# Designing a minibinder for Nep1

The target is Nep1, a ribosomal RNA small subunit methyltransferase from Pyrococcus furiosus. Its site comprises a helix and nearby strands and loops, which face two helices of a 91-residue minibinder.

Target sequence: MKKRLHLIIADSELELVPESIIDHPAIVNYAKRRKKKPEKIILDSTYHHAALRQLEDGERRGRPDIVHICLLNALDSILNKEDRLRVYVHTRNDEVIYVDPSTRLPRNYNRFIGLMESLFEKKVVPEDLQLLRLEKKTLAELINEISPDAVFIMHENGEFMIPKHFGKLLASFKKPVVIVGGFPHGDFRSKVEGVKISLYREPLMAWTIVNEVIVSYEWEVIK

Starting binder: GKKKPRLKLETEIIDNGGKKGGLNYTVTFRVINLDTGETSEFSQKVKSEKSARLLAAVAQAAIEQMEDDGNEDAAEDLRKALKKFTKSLNQ

Predicted structure:
């Protein structure tokens, strides 16, 4: 049986514009330029910064770019091309995006945003191939569905283990889950049981952690 | 100069029985310095066999890293690390 790494980008700051700020001038003006209803637009701190001040945790919200970069790196990895990776996105609003390993995401950020807007509206894109599917689901429910034999939480306050040794540890399991935060700062909002690991003595960006985890596991399982 | 310690980790997992959801597994670790014969033993309790196997695997990875780093306090550092791992697992 082929070993696979299951990678979850969790509590990700990817969401539609919340109802509470729909009428904010920054949102209304942006929606007008996009010719889209405000409630169907992905929240993006680059464009909606002024409106974010009205939101709980606003300083960390509207970061779909983190998910975009993480997914680009994961899907184009040797590990994924060898069918040894499964990647998932879990959002701050308890939504799970299932990502078919054959998915070719737009490298262009604006095209990615358009794709996410379509996904959040239609729940499946493209309709015929169903490469991306969005479902209401908590992080715990997703983990239970995967049914892993090990759960690791990448955390700056976790026990230090260099990628070389972490990769060997991961490869000793048949179905390991690794959880990486899809947020720029702060902590996980979801409660998850697992072993907390830190790969470096300083905080790392989510996409860097994703790369280090993927390559360290790849080294052990790809011949 | 200082030499890297040569270390061996022995692990025993015991099913203690008990209530569903309780800390029903004891994992006992013995760290052996192969150069001196010095041995340290300590235990952790976890909820499931799966958690016990995970803790054992993490302990082995940690001891291998400590050996590579030339850690002369490996047994005590492993005890501290396992305590943190166990706390995370039992959350």
């Amino acid at each position: 049986m082929k070993k696979r790494l299951h990678l979850i980008i969790a509590d990700s700051e990817l969401e539609l514009v919340p109802e509470s700020i729909i009428d904010h001038p920054a949102i209304v003006n942006y929606a007008k330029r996009r010719k889209k209803k405000p409630e169907k637009i992905i929240l993006d701190s680059t464009y909606h910064h002024a409106a974010l001040r009205q939101l709980e945790d606003g300083e960390r919200r509207g970061r779909p770019d983190i998910v975009h970069i993480c997914l680009l790196n994961a899907l184009d990895s040797i590990l994924n091309k060898e069918d040894r990776l499964r990647v998932y996105v879990h959002t701050r609003n308890d939504e799970v995006i299932y990502v078919d390993p054959s998915t070719r995401l737009p490298r262009n950020y604006n095209r990615f945003i358009g794709l996410m807007e379509s996904l959040f509206e239609k729940k499946v894109v493209p309709e015929d191939l169903q490469l991306l599917r969005l479902e209401k689901k908590t992080l715990a429910e997703l983990i239970n569905e995967i049914s892993p034999d090990a759960v690791f939480i990448m955390h700056e306050n976790g026990e230090f283990m260099i990628p070389k040794h972490f990769g060997k540890l991961l490869a000793s399991f048949k179905k390991p889950v690794v959880i990486v935060g899809g947020f720029p700062h702060g902590d996980f909002r979801s409660k998850v049981e697992g072993v907390k690991i830190s790969l470096y003595r300083e905080p790392l960006m989510a996409w860097t952690i994703v790369n280090e985890v993927i390559v360290s596991y790849e080294w052990e399982v790809i011949k | 100069g200082k030499k890297k310690p040569r270390l061996k980790l022995e692990t025993e997992i015991i099913d203690n029985g008990g209530k569903k959801g309780g800390l029903n597994y004891t994992v006992t670790f013995r760290v052996i310095n192969l150069d001196t014969g010095e041995t340290s033993e300590f235990s952790q309790k976890v909820k499931s066999e799966k958690s016990a196997r995970l803790l054992a695997a993490v302990a082995q990875a940690a001891i291998e890293q400590m050996e590579d780093d030339g850690n002369e306090d490996a047994a005590e550092d492993l005890r501290k690390a396992l305590k943190k791992f166990t706390k995370s697992l039992n959350q």

Residues numbered up to 91 below are the binder's, and all higher numbers are the target's. Every structure and every change in binding here is computed, not measured.

1. Where does the Leu89Ile, Gln91Tyr variant stand relative to the start? Slightly ahead in predicted binding, so it becomes the working design. In the second helix, Ile89 keeps leucine's contact with the target's Val195 but leaves Gly194. At the chain's end, Tyr91 lays its broad ring against Lys191, Val192 and Glu193, where glutamine only grazes the surface. Either mutation could supply the gain.

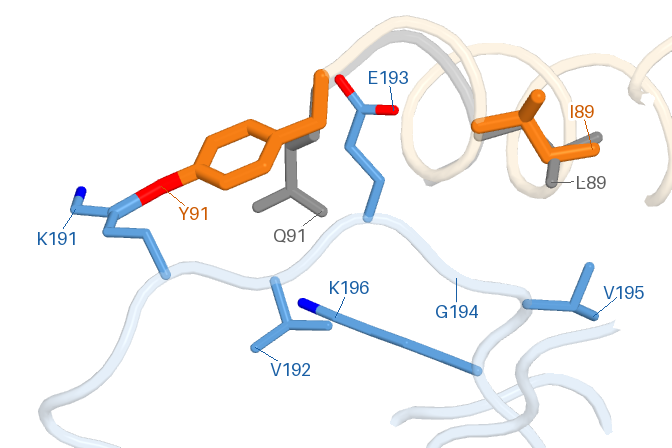
Leu89Ile and Gln91Tyr beside target residues Lys191 to Lys196, with old side chains gray, new ones orange and the target's residues blue. Dashes in these pictures mark polar contacts in a single prediction; a bond that most other predictions lack is treated as absent in the text.

2. How would Ala57Ser with Ala81Glu change the interaction? It is predicted to weaken greatly. In the first helix, Ser57 meets Phe173 as alanine does. In the second, Glu81 replaces a small group resting on Glu159 with a negative charge close to that acid. Repulsion is a plausible cause, though the serine may contribute, and Leu54 and Val58 also lose hydrophobic contacts.

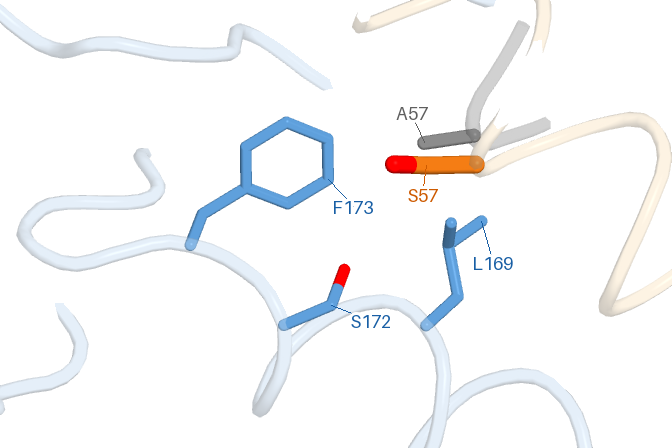
Ala57Ser beside the target's Leu169, Ser172 and Phe173.

3. Does Ala81Asn with Tyr91Met favor binding or disfavor it? Neither, the prediction suggests, and the working design stays. Neutral Asn81 adds a hydrogen bond to Glu159, while Met91 gives up tyrosine's packing and only brushes Glu193. The effects may cancel, or both may be small.

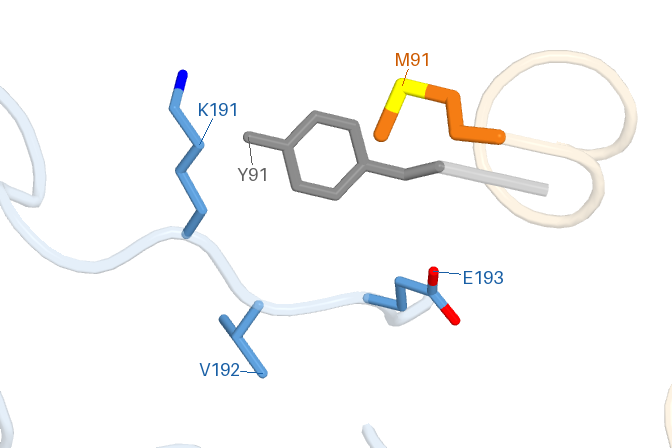
Tyr91Met beside the target's Lys191, Val192 and Glu193.

4. Where does Lys50Asn with Phe85Arg stand against the working design? Far behind in predicted binding. Asn50, in the first helix, loses lysine's hydrogen bond to the Pro148 backbone and its contact with Asp149. Arg85, in the second, gains a salt bridge to Glu159 and a bond to the Lys196 backbone, but abandons phenylalanine's packing against Val195 and Ile197. The new polar links apparently cannot repay these losses.

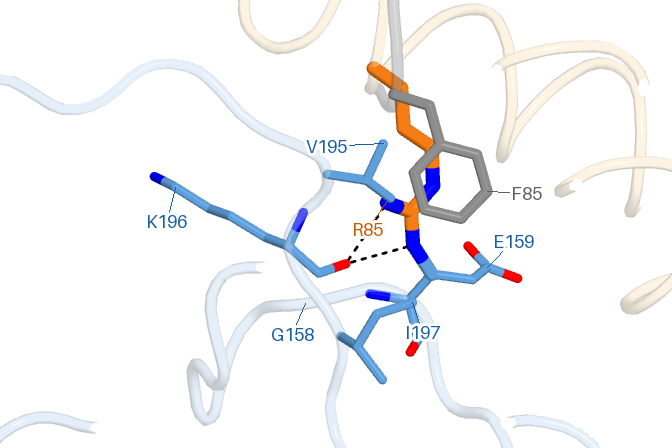
Phe85Arg among the target's Glu159, Val195, Lys196 and Ile197.

5. How would Asp68Glu with Tyr91Gln change the interaction? It would weaken it, as modelled. Glu68, in the first helix, keeps aspartate's salt bridge to Lys164 and hydrogen bond to His165, so its extra length finds no new partner. Of tyrosine's contacts, Gln91 retains only Glu193. That is the visible loss, but it need not be the cause.

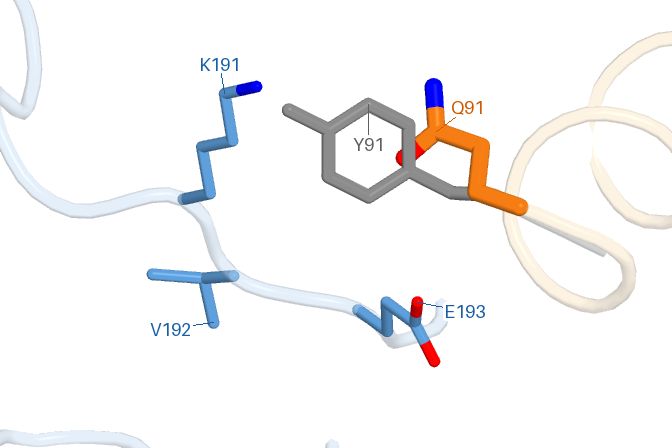
Tyr91Gln beside the target's Lys191, Val192 and Glu193.

6. Does Ala81Arg with Tyr91Gln favor binding or disfavor it? The pair is predicted to disfavor it. Where alanine simply touches Glu159, Arg81 forms a salt bridge and also bonds to the Phe160 backbone, but it brings positive charge near the target's Arg201. Gln91 scarcely reaches Glu193, and Val58 leaves Val195. Together these costs may outweigh the new bonds.

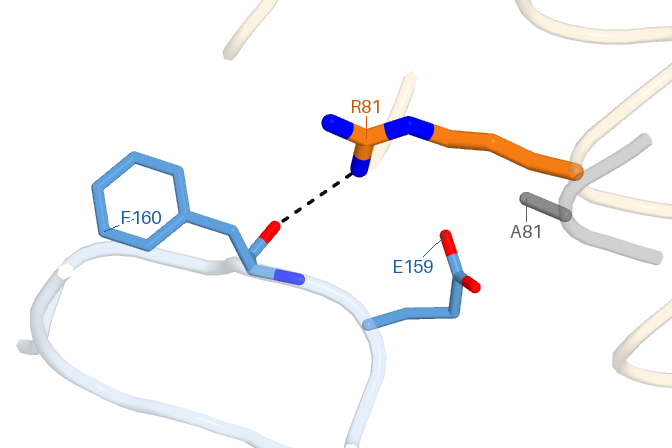
Ala81Arg beside the target's Glu159 and Phe160.

7. Where does a variant with Lys84Arg, Phe85Val and Ser88Gln stand? Far ahead in predicted binding, and all three second-helix mutations join the working design. Arg84 preserves the salt bridge to Glu159. The smaller Val85 lets go of Ile197 but still rests on Glu159 and Val195. Position 88 trades a bond between its backbone and that of Gly194 for packing against Lys196 and a hydrogen bond to that residue's backbone. A compact hydrophobic group near a longer polar one may fit this strand better, though no single mutation can be credited.

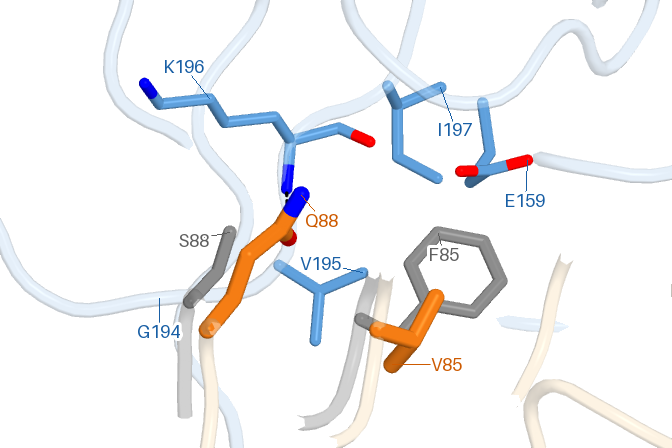
Phe85Val and Ser88Gln beside the target's Glu159 and Gly194 to Ile197.

8. How would Lys50Arg with Ala81Arg change the interaction? Probably very little, by prediction, so neither is kept. Arg50 holds lysine's bond to the Pro148 backbone but loses Asp149. Arg81 pairs with Glu159, which alanine now hardly reaches, and bonds to the Phe160 backbone. With Arg84 already engaging Glu159, a second positive partner may add little.

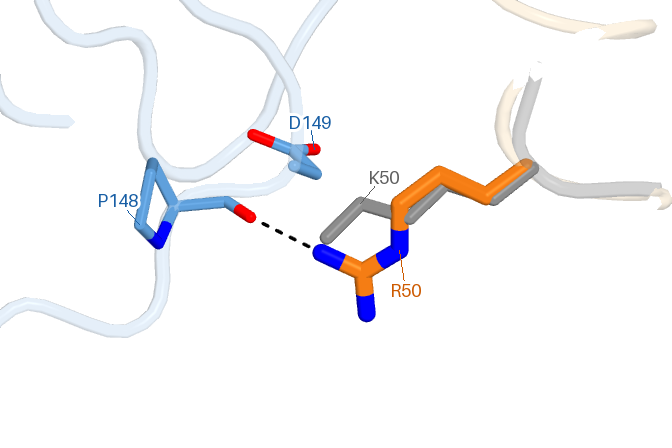
Lys50Arg beside the target's Pro148 and Asp149.

9. Does Arg84Met with Val85Arg favor binding or disfavor it? It strongly disfavors predicted binding. Met84 cannot keep the Glu159 salt bridge. Arg85 takes that role and bonds to the Lys196 backbone, but loses valine's contact with Val195. As in trial 4, this suggests that position 85 needs a hydrophobic side chain, although arginine is never tested alone.

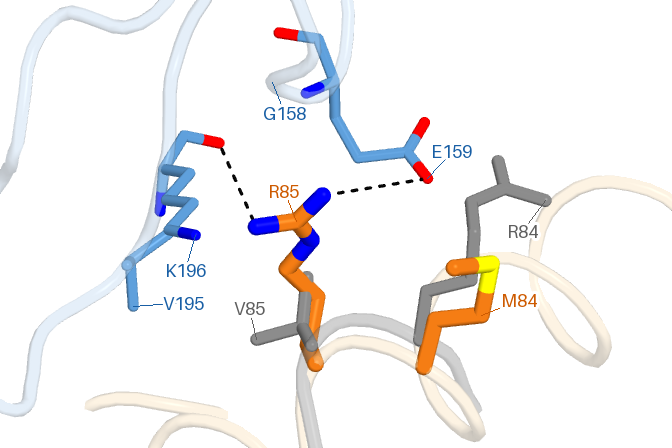
Val85Arg and Arg84Met beside the target's Glu159, Val195 and Lys196.

10. Where does Lys50Phe with Gln65Lys stand against the working design? Far behind in computed binding. Phe50 touches Asp149, but its ring cannot donate lysine's hydrogen bond to Pro148. In the first helix, Lys65 stays against Met161 and His165 yet loses glutamine's bonds to the Phe160 and Ile162 backbone. An amide can both donate and accept hydrogen bonds, whereas lysine only donates, which may explain part of the drop. Asp68 also loses its salt bridge.

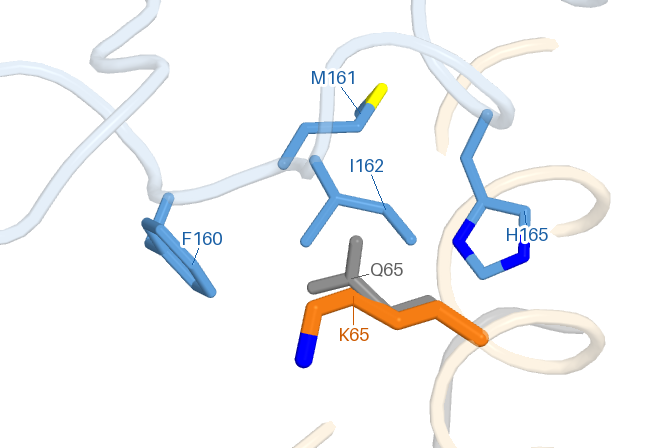
Gln65Lys among the target's Phe160, Met161, Ile162 and His165.

11. How would Ala62Leu, Glu64Ala and Gln88Leu change the interaction? They are expected to leave it about the same, and none is kept. In the first helix, Leu62 firms up a glancing contact with Met161, while position 64 stays peripheral. Leu88 lies against Lys196 without glutamine's hydrogen bond. Either that bond is dispensable or the added packing compensates.

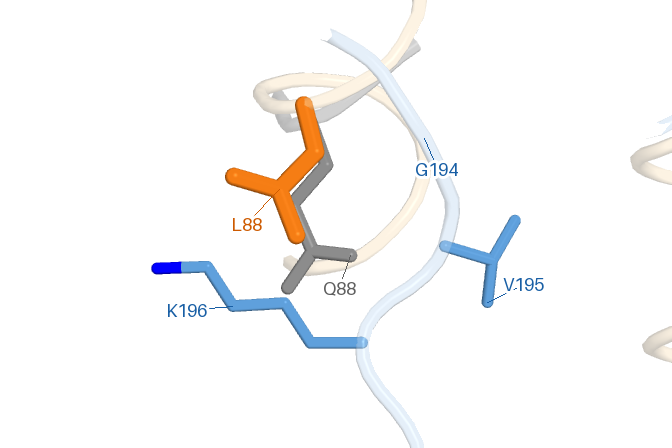
Gln88Leu beside the target's Gly194, Val195 and Lys196.

12. Do Ser51Asp, Leu54Thr and Gln88Leu favor binding or disfavor it? They are predicted to disfavor it heavily. Position 51 has no lasting contact either way. Nearby in the first helix, Leu54 touches Phe152, Phe173 and Val195, but the smaller, more polar threonine keeps only Phe173. Leu88 comes away from Lys196, and Arg84 and Val85 lose their partners. Both helices seem less well seated, despite new contacts elsewhere.

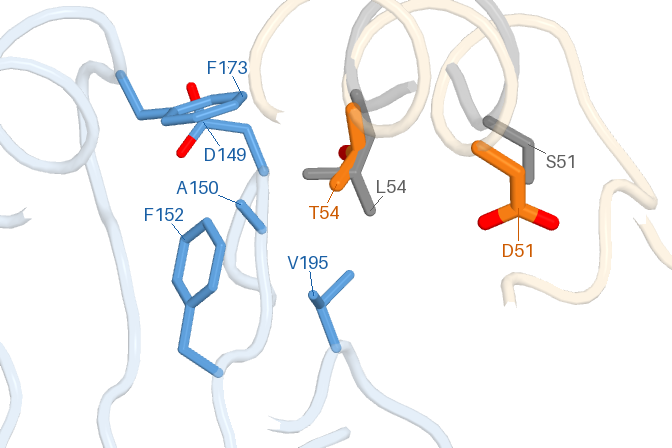
Leu54Thr and Ser51Asp with the target's Asp149, Phe152, Phe173 and Val195.

13. Where does Gln65Ile with Tyr91Gln stand? Far behind the working design in predicted binding. Ile65 touches His165 and Lys168, but its side chain cannot bond to the Phe160 and Ile162 backbone. The binder shifts, and Lys50 loses its contacts. Position 91 gives up only a faint touch on Glu193, so losing Gln65 is the likelier cause.

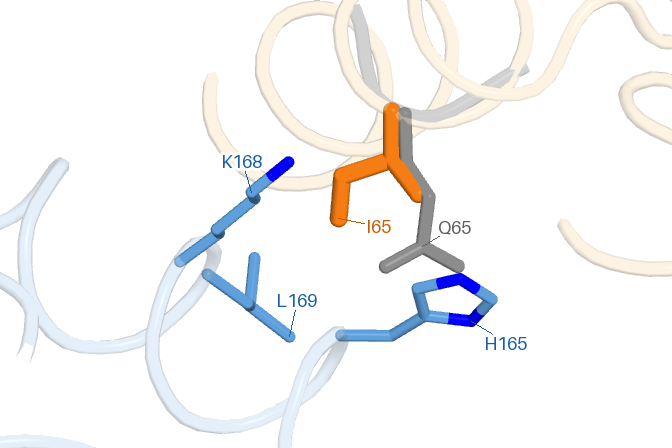
Gln65Ile near the target's His165, Lys168 and Leu169, with the old binder laid onto the new pose.

14. How would Leu54Ile with Tyr91Gln change the interaction? It is predicted to strengthen slightly, and both mutations enter the working design. Ile54 keeps Phe173 and exchanges Phe152 and Val195 for Ala150, remaining hydrophobic with a different shape. Tyrosine and glutamine at 91 both merely skim Glu193. The contacts do not clearly explain the gain.

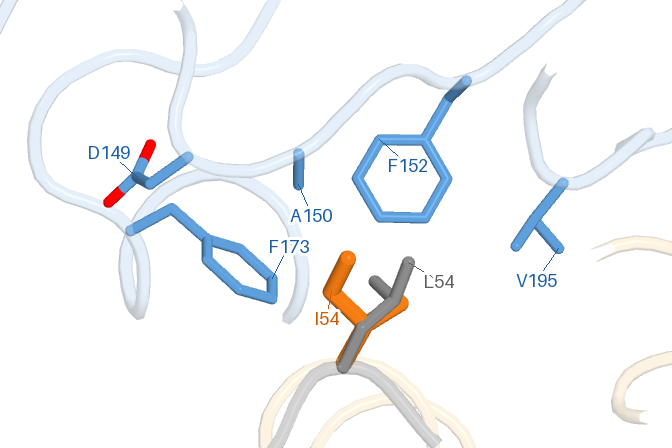
Leu54Ile among the target's Ala150, Phe152, Phe173 and Val195.

15. Do Glu64Leu, Gln88Asn and Gln91Arg favor binding or disfavor it? They disfavor it in the model. Leu64 makes fuller contact with His165, and Arg91 remains marginal. Asn88, one carbon shorter than glutamine, loses the bond to the Lys196 backbone, perhaps for lack of reach. Gln65 also loses its Phe160 bond and Asp68 its salt bridge, so the cost may be shared.

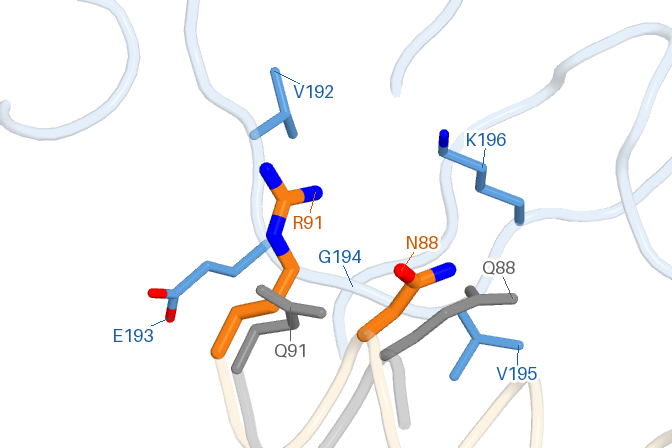
Gln88Asn and Gln91Arg beside target residues Val192 to Lys196.

16. Where does Glu64Asp with Gln88Phe stand against the working design? Far behind in predicted binding. Position 64 stays at the fringe, while Phe88 loses glutamine's hold on Lys196 and finds no stable partner. Arg84 and Val85 both part from Glu159. The bulky ring may fit poorly here and unsettle the second helix.

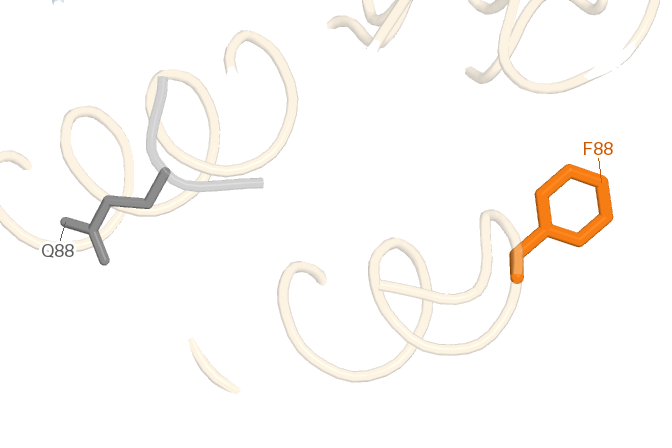
Gln88Phe, with the old binder laid onto the new pose and no target residue close enough to draw.

17. How would Ile54Met with Asp68His change the interaction? It is expected to weaken. Met54 adds Val151, Phe152 and Val195 to isoleucine's contacts. His68 rests on Ile162 and His165 but loses aspartate's salt bridge to Lys164 and hydrogen bond to His165, and Gln65 loses its Phe160 bond. Broader packing apparently does not make up for these polar links.

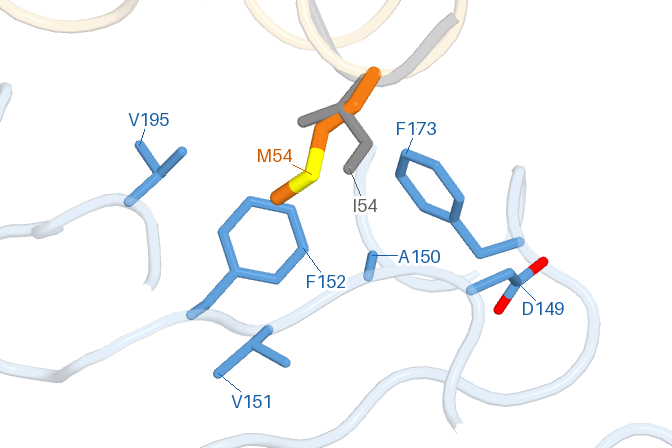
Ile54Met among the target's Ala150, Val151, Phe152, Phe173 and Val195.

The best design overall comes from trial 14 and is predicted to bind far better than the start, with a confidently modelled interface. It carries Leu54Ile, Lys84Arg, Phe85Val, Ser88Gln and Leu89Ile, with position 91 back to glutamine.

Final binder: GKKKPRLKLETEIIDNGGKKGGLNYTVTFRVINLDTGETSEFSQKVKSEKSARILAAVAQAAIEQMEDDGNEDAAEDLRKALKRVTKQINQ

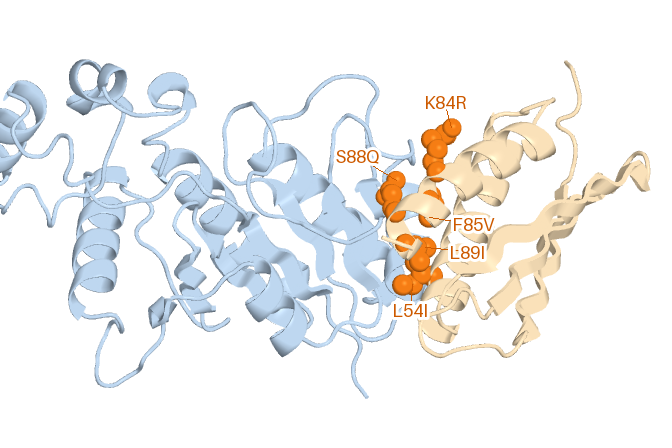
The final complex, with the target pale blue, the binder pale orange and side chains that differ from the start as orange spheres.

What does Nep1 want from a binder? Because the mutations come in groups, individual preferences are inferred. Along the first helix, the predictions favor a hydrophobic face: isoleucine or leucine at 54, with Ala57, Val58 and Ala61, covering the target's Phe173, Leu169 and Met161. Polar anchors flank it, with Lys50 bonding to the Pro148 backbone, the Gln65 amide to the Phe160 and Ile162 backbone, and Asp68 pairing with Lys164 and His165.

Along the second helix, they favor a positive charge at 84 for Glu159, compact hydrophobic residues at 85 and 89 for Val195, and glutamine at 88 for Lys196, although leucine there is tolerated in one combination. They argue against replacing Gln65, removing the hydrogen bond donor at 50, or placing threonine at 54, an acid at 81, arginine at 85 or phenylalanine at 88. Extra contacts are not predicted to pay when they come at the expense of these anchors.